# Side-chain replacements in a nanobody against a DUF1987 protein

The target was a DUF1987 domain-containing protein from Bacteroidota.

Target sequence: MENYSLEASPKTPEIKFDLKQGSLQIKGWSVPENALEFYIPLMDALDKYADIAKPTTKVNIELEYFNTSTSKSIMGVLKKLERIHNGGSEVTVNWHYDKDDEDMLQAMEDYKQVVNIPIQGIVIPDKN

Starting nanobody sequence: QVKLQQSGGGLVQPGGSLRLSCAASESFRGLLASGWYRQAPGNQRELVATITARGTIFYADSVKGRFTISRDNAKNTVYLQMNNLEPGDTAVYYCNLIRKIAAFDYREYWGQGTQVTVSS

Predicted starting complex, target first:
């Protein structure tokens, strides 16, 4: 079983999924022209991981910005993580957001209402 | 409506330098990103450099190490410092500003274009 990783670009995030350690990182901008197509490989990796999920699964979502179509794909990712959680893996999601980004914080709160896995807000400190 | 006013282009010899400026008519309120694109005759517009609100910078491979993007929020201005210019850098350069208009919706604004010509 192979890990899934993808380098960041101006319009798409870095993705690092280590299936052996049970860790997933999504970082950067997500405004792909076709979000469904972009996220399919991650969805497939999550499906494969579900059969061999580790006792704990740690997820870090560090999106600076994402568009509406990405928000639907994120819901899909969280639903697959919920199935993994219900299957016995202790899934935790760290949602990173900029201090003044009320929209990103609200997105986290909205997701918390529709999935039953722990999602924690992590404030990104100002750099300068 | 945000207006972007570009300046700083012109004719330069190979190896020379130019600094492009792009001044916005309004503050960078709701800024998500800004950047520079270029279009040579017969080509499609291509990305040169971008800088996000968080300060993450991307450069096209062809300009990496020679060009530097920067932003001055107090002056509502984005800059492109172009060093060691080559004939292949000849193009019309466009600045771009991406501003949030709703939670996950945005609008793009474009400058008028600035000609840069590199010739011996």
């Amino acid at each position: 079983m192979e890990n899934y990783s993808l380098e960041a670009s101006p319009k798409t995030p870095e993705i690092k999924f280590d299936l052996k350690q049970g860790s997933l990182q999504i970082k950067g901008w997500s405004v792909p022209e076709n979000a469904l197509e972009f996220y399919i490989p991650l969805m497939d990796a999550l499906d494969k991981y579900a059969d061999i999920a580790k006792p704990t699964t740690k997820v870090n979502i560090e999106l600076e910005y994402f568009n509406t179509s990405t928000s639907k794909s994120i819901m899909g990712v969280l639903k697959k993580l919920e199935r993994i959680h219900n299957g016995g893996s202790e899934v935790t999601v760290n949602w990173h957001y900029d201090k003044d980004d009320e929209d990103m914080l609200q997105a986290m709160e909205d997701y918390k209402q529709v999935v039953n896995i722990p999602i924690q807000g992590i404030v990104i400190p100002d750099k300068n | 409506q945000v207006k972007l006013q570009q300046s700083g282009g012109g004719l330069v010899q190979p190896g020379g330098s130019l600094r492009l400026s792009c001044a916005a008519s309004e503050s960078f309120r709701g800024l998500l990103a800004s950047g520079w694109y270029r279009q040579a005759p017969g080509n499609q517009r291509e990305l040169v450099a971008t800088i996000t609100a968080r300060g993450t910078i991307f450069y096209a491979d062809s300009v990496k190490g020679r060009f530097t993007i920067s932003r001055d929020n107090a002056k509502n201005t984005v800059y492109l410092q172009m060093n060691n210019l080559e004939p292949g850098d000849t193009a019309v350069y466009y600045c771009n500003l991406i501003r949030k208009i709703a939670a996950f919706d945005y609008r793009e604004y474009w400058g008028q274009g600035t000609q840069v010509t590199v010739s011996s």

All structures and binding effects described here came from computation, not from experiment.

## L32Y+A103M+F104R+D105N

In the starting binder, L32 of CDR1 lay against target W29 and Y65. In CDR3, A103 touched target D103, F104 rested on F66 and N67, and D105 made a backbone hydrogen bond to Y65. Next to the starting design, this variant was predicted to bind far worse. It had no reliable pose, so contacts could not explain the loss.

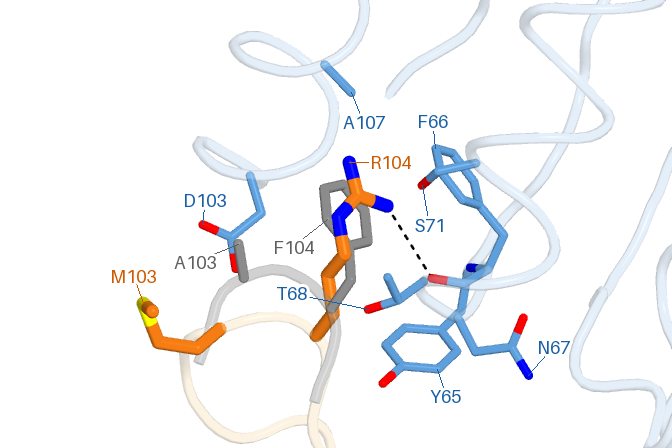
F104R and A103M near target Y65, F66, N67 and D103, with old side chains gray, new ones orange and target residues blue. Here and below, any dashes link polar atoms that lie close in one sampled model; the text follows the consensus of the predictions, so the two can differ.

## T52I+R54K+Y106N

In CDR2, T52 touched target W29 and hydrogen-bonded to E64, while R54 contacted E64 and formed a salt bridge with D98. Binder Y106 leaned on target Y65. Predicted affinity fell sharply relative to the starting design, and the binder's placement was uncertain. Isoleucine lacks threonine's hydroxyl, which may have contributed.

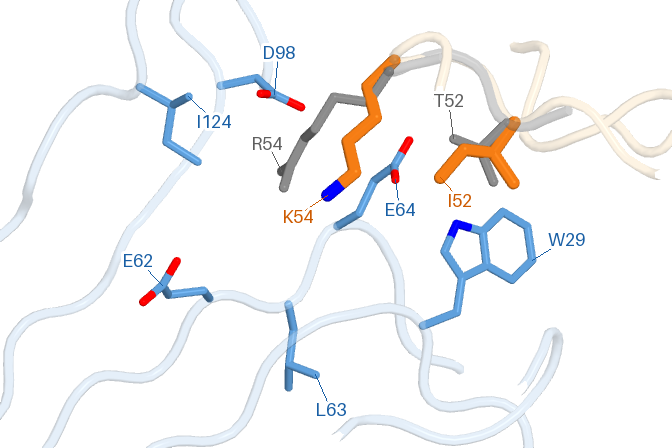
R54K and T52I laid onto the earlier pose, beside target W29, E64 and D98.

## T52K+R54W+Y106V

The same binder positions, facing target W29, E64, D98 and Y65, received different side chains. The computed verdict was beneficial, and this variant became the best design so far.

K52 hydrogen-bonded to the backbone of target P10 and lay along P10 and W29. W54 spread over target E62, L63, E64, Y97, D98 and I124, with a hydrogen bond to D98 and backbone hydrogen bonds to E64 and K127. V106 stayed on Y65. Elsewhere, binder I98 reached target W29, A103 gained a backbone hydrogen bond to target D103, and K100 met Y65 but lost its salt bridge to D103. The broad indole, which can also donate a hydrogen bond, plausibly outweighed arginine's charge, though no replacement was tested alone.

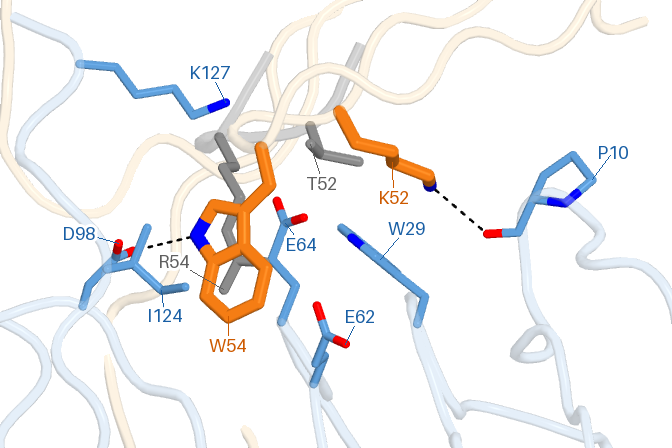
R54W and T52K among target P10, W29, E62, E64, D98 and I124.

## L32W+F58Y+F104K

Binder L32 touched target W29 and Y65, and F58 covered A8, S9 and P10. Binder F104 sat among target F66, N67, T68 and S71, with a backbone hydrogen bond to Y65. The predicted call was far worse than the best design so far, and no dependable pose emerged. Crowding at position 32 and loss of the ring at 104 were both possible causes.

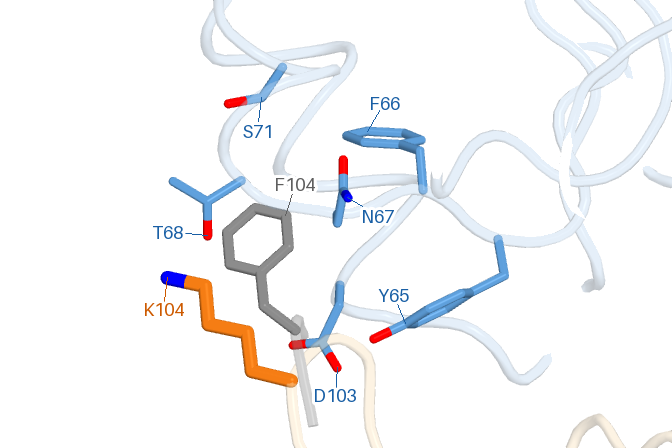
F104K laid onto the earlier pose, near target F66, N67, T68 and S71.

## L32F+G55M+A102S+F104H

Binder L32 and F104 were replaced again, along with G55 and A102, which only grazed target K127 and D103, respectively. The combination was modelled as strongly unfavorable for binding. Its geometry was unresolved, but the result fitted the idea that an aromatic ring at 32 was too bulky beside target W29 and Y65.

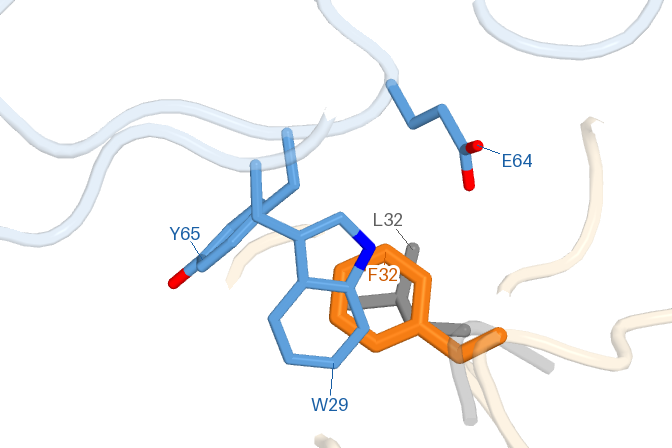
L32F beside target W29, E64 and Y65.

## K100R+A103L+F104Y

Binder K100 touched target Y65 and D103 and formed a salt bridge with D101. A103 contacted target D103, and F104 faced F66 and its neighbors. With these replacements, the binder ended up with about the same predicted affinity, and they were not carried forward.

R100 kept the salt bridge and hydrogen-bonded to the backbone of target E64, L103 extended to target A107, and Y104 reproduced the phenylalanine's contacts. The site apparently accommodated all three without net gain.

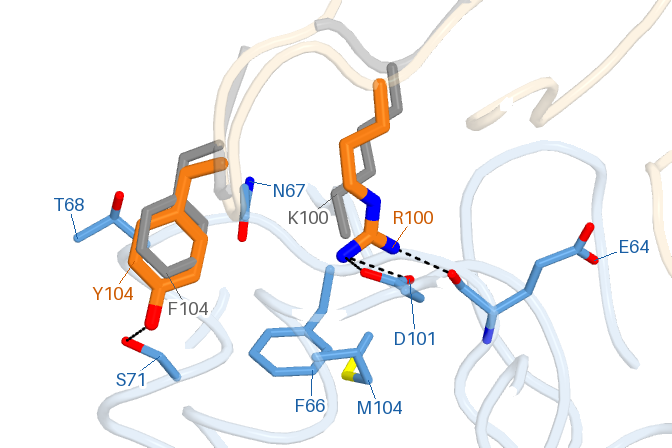
F104Y and K100R with target E64, F66, N67, S71 and D101.

## A33T+K52S+F104I

Binder A33 and K52 both touched target W29, K52 also held P10, and F104 lay by F66 and N67. Compared with the best design so far, the variant was expected to bind much more weakly. It could not be placed reliably. Serine was probably too short to reach P10, and isoleucine offered no flat ring at 104.

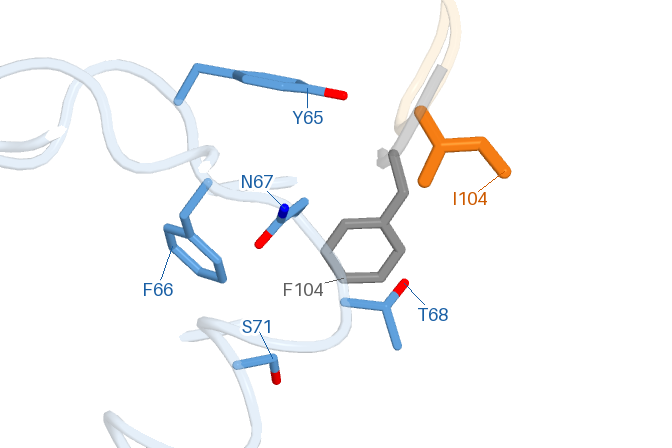
F104I near target Y65, F66, N67, T68 and S71.

## K52S+F58L+F104Y

Binder K52 and F58 converged on target P10, while F104 reached as far as S71. Computed affinity dropped steeply relative to the best design so far.

S52 hydrogen-bonded to target E64 but gave up P10 and W29. L58 kept the old contacts, and Y104 no longer touched S71. Binder W54 lost its hold on target D98, although K100 regained a salt bridge to D103. Since Y104 had been tolerated earlier, the CDR2 changes seemed the likelier cause.

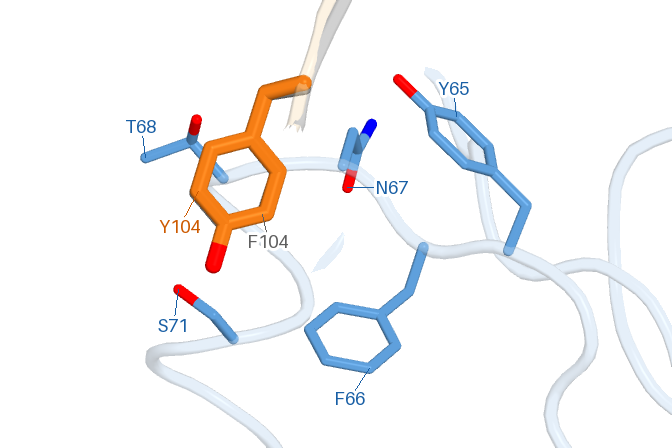
F104Y beside target Y65, F66, N67, T68 and S71.

## A33F+K52R+W54R

Binder A33 and K52 bordered target W29, and W54 covered the patch around E64, Y97 and I124. The prediction judged these replacements severely detrimental and gave no trustworthy pose. A ring at 33 may have crowded W29, while arginine at 54 would have sacrificed the indole's broad surface.

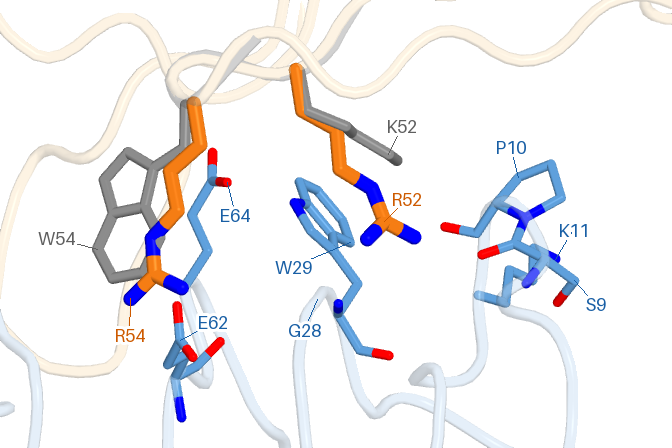
W54R and K52R laid onto the earlier pose, near target P10, W29, E62 and E64.

## I98R+D105P+V106E

Binder I98 rested on target W29, while V106 touched Y65 and D105 made a backbone hydrogen bond to it. The computed call was far worse, with the binding geometry left uncertain. Placing charges where aliphatic groups had met aromatic rings may have been costly, and proline, which lacks a backbone NH, could have distorted CDR3.

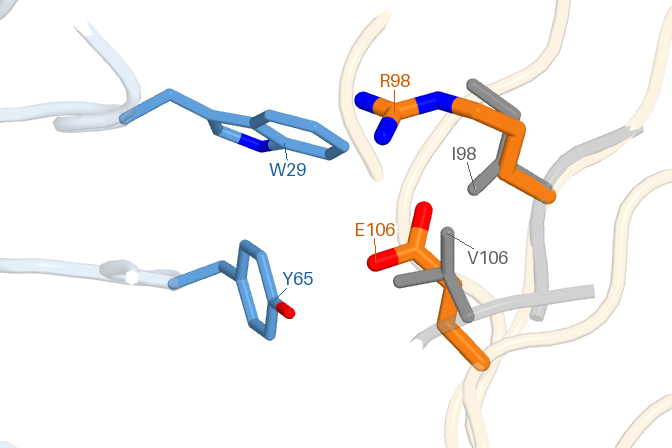
I98R and V106E laid onto the earlier pose, beside target W29 and Y65.

## A53G+I98V+K100R+A103L

Binder A53 made a backbone hydrogen bond to target E64, I98 touched W29, K100 paired with D101, and A103 contacted target D103. This set was predicted to be favorable for binding, and all four replacements were carried forward.

G53 kept the backbone bond and R100 the salt bridge, while V98 only brushed W29. L103 now lay across target D103, M104 and A107, although the backbone hydrogen bonds of binder positions 103 and 104 disappeared. Leucine's added nonpolar surface may have helped. However, K100R+A103L had been neutral alongside F104Y, so the smaller residues at 53 and 98 may also have mattered.

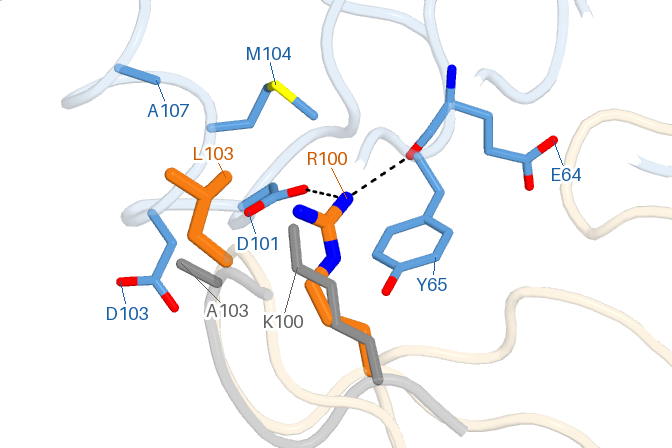
A103L and K100R with target E64, D101, D103, M104 and A107.

## G53D+F58L+V98A+F104Y

Binder G53 bonded to target E64, F58 covered A8 to P10, V98 skimmed W29, and F104 faced F66 and its neighbors. After these replacements, the binder ended up far weaker in prediction than the new best design so far. No pose was convincing, but an aspartate beside target E64 would probably have been repelled.

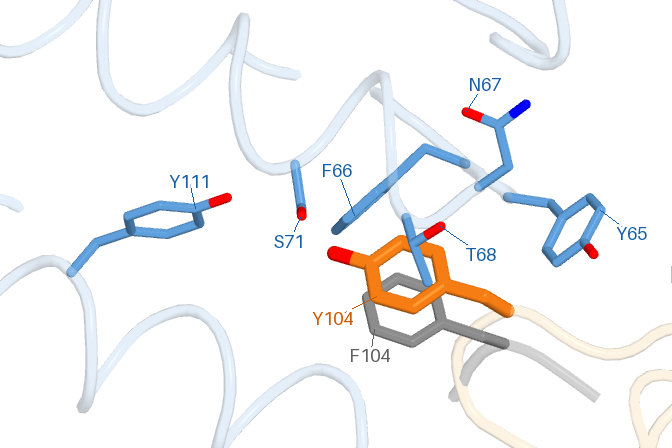
F104Y laid onto the earlier pose, near target F66, N67, T68, S71 and Y111.

## W54E+F58W+L103A

Binder W54 lay over target E62, E64 and D98, F58 met P10, and L103 reached M104 and A107. Next to the best design so far, this variant was predicted to bind far worse. Its position on the target was unclear. Glutamate at 54 likely cost packing surface while bringing negative charge to an acidic patch.

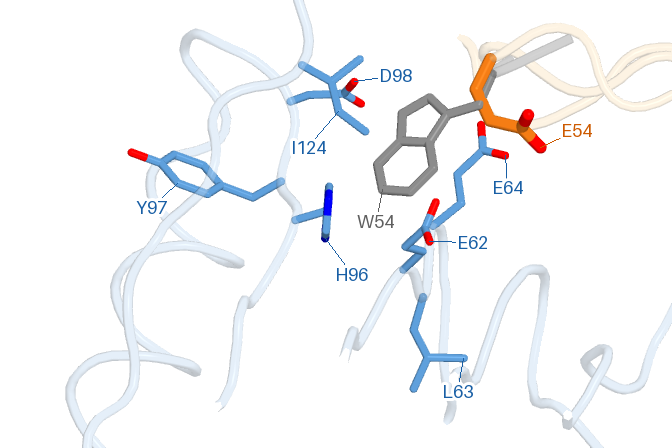
W54E laid onto the earlier pose, among target E62, E64, Y97, D98 and I124.

## G53A+W54R+L103A

This variant restored the starting residues at binder positions 53 and 54, by target E64, and at 103, by M104 and A107. Modelled affinity decreased greatly relative to the best design so far, and no reliable pose was found. Both alanines had been present in an earlier improved design, which cast suspicion mainly on the loss of tryptophan.

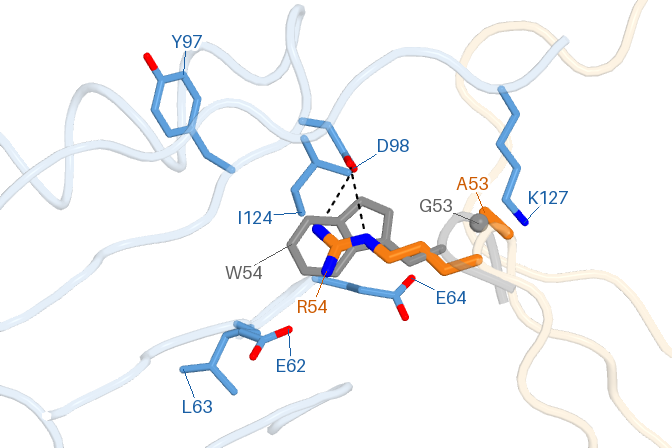
W54R and G53A near target E62, E64, Y97, D98 and K127.

## L32I+A33Q+L103F

Binder L32 touched target W29 and Y65, A33 touched W29, and L103 covered target D103, M104 and A107. The computed verdict was strongly detrimental. Yet I32 and Q33 kept the same partners, and F103 added target F66. The contacts did not explain the loss, and touching more of the target evidently did not guarantee a better fit.

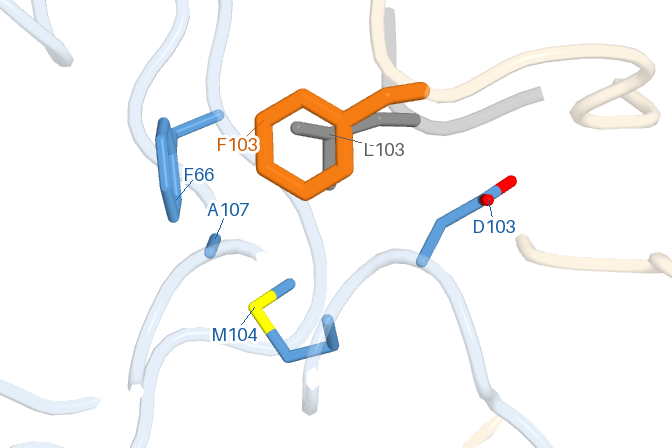
L103F with target F66, D103, M104 and A107.

## L32A+F58D+R100V

Binder L32 sat against target W29 and Y65, F58 against A8 to P10, and R100 paired with D101. The predicted call was much worse, without a credible pose. Two hydrophobic side chains and the charge needed for the salt bridge were removed together, and any of these losses could have been responsible.

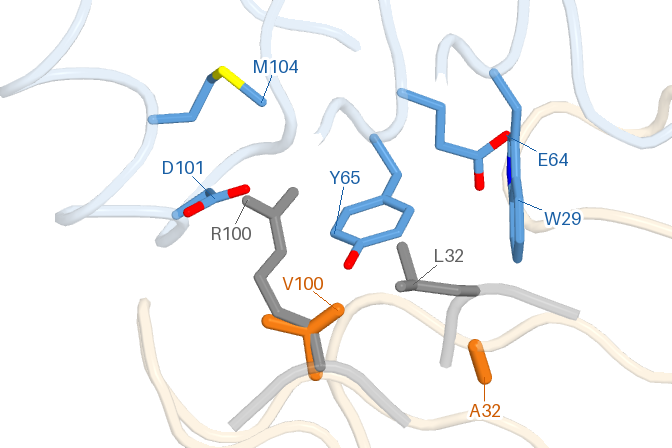
R100V and L32A laid onto the earlier pose, near target W29, Y65 and D101.

## L32V+F58W+F104Y

Binder L32 contacted target W29 and Y65, F58 spanned A8 to P10, and F104 met F66, N67, T68 and S71. The combination was computed to be favorable for binding and became the best design so far.

V32 kept its partners, added target E64 and made a backbone hydrogen bond to W29. W58 rested on S9 and P10, and Y104 retained its packing while hydrogen-bonding to S71. Binder N73 lost contact with target N128. Valine may have let CDR1 settle closer, and the tyrosine hydroxyl may have helped, although Y104 had also appeared in neutral and poorer variants.

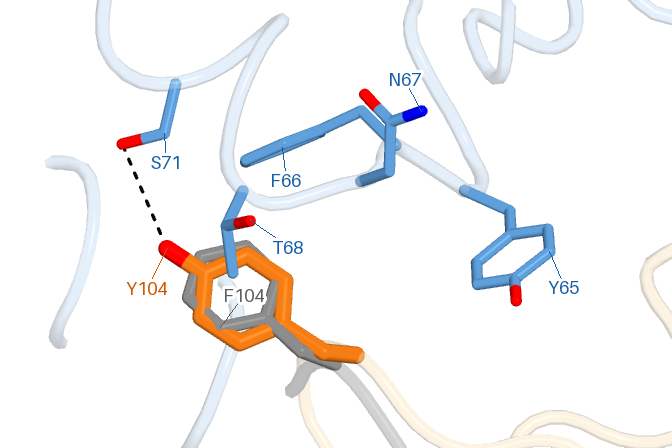
F104Y among target Y65, F66, N67, T68 and S71.

## K52R+G53S+D105A

Binder K52 held target P10 and W29, G53 bonded to E64, and D105 made only glancing contact with Y65. With these replacements, the binder ended up with far lower predicted affinity than the best design so far.

R52 kept the hydrogen bond to P10 and the contact with W29, but now packed against E64 instead of P10. S53 added a hydrogen bond to E64, and A105 remained peripheral. These modest shifts did not account for so large a drop.

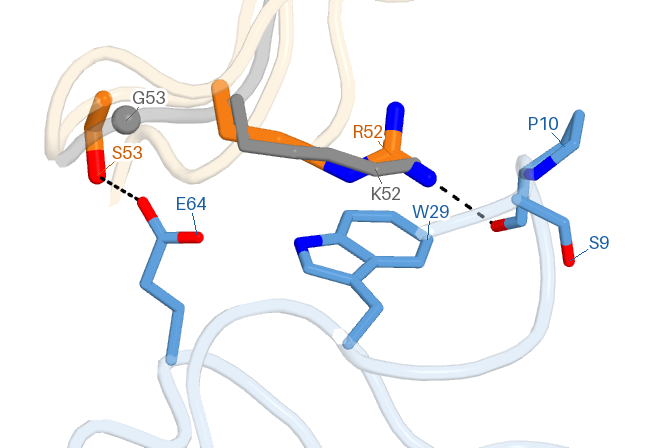
K52R and G53S beside target S9, P10, W29 and E64.

## The resulting design and what the target favored

The best design overall carried L32V+T52K+A53G+R54W+F58W+I98V+K100R+A103L+F104Y+Y106V. It was predicted to bind far better than the starting nanobody, with a confidently modelled interface.

Final sequence: QVKLQQSGGGLVQPGGSLRLSCAASESFRGLVASGWYRQAPGNQRELVATIKGWGTIWYADSVKGRFTISRDNAKNTVYLQMNNLEPGDTAVYYCNLVRRIALYDVREYWGQGTQVTVSS

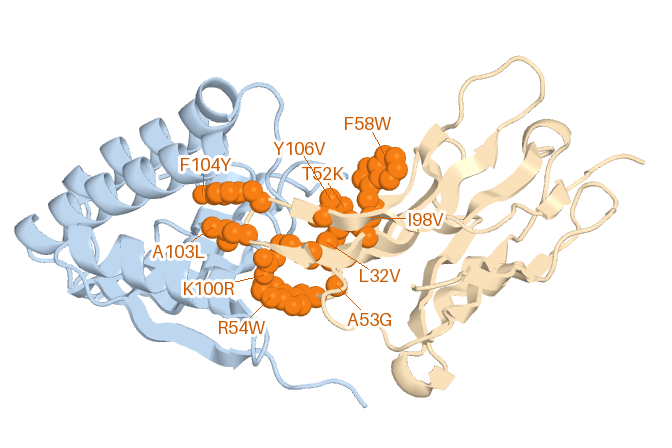
The final complex, with the target pale blue, the binder pale orange and side chains that differ from the start as orange spheres.

The predictions favored compact aliphatic residues around target W29 and Y65, namely binder V32, A33, V98 and V106. In CDR2 they favored lysine at 52 and an aromatic residue at 58 against target P10, glycine at 53 beside E64, and tryptophan at 54 covering the patch around E62, Y97 and I124 while bonding to D98. In CDR3 they favored a positive charge at 100 for target D101, leucine at 103 against M104 and A107, and phenylalanine or tyrosine at 104 near F66 and S71.

Variants fared poorly in prediction when they put a ring at binder position 32, enlarged 33, replaced K52 or W54, brought acidic residues into CDR2, or gave 104 a residue other than phenylalanine or tyrosine. Because the replacements always came in groups, each of these preferences remained an inference.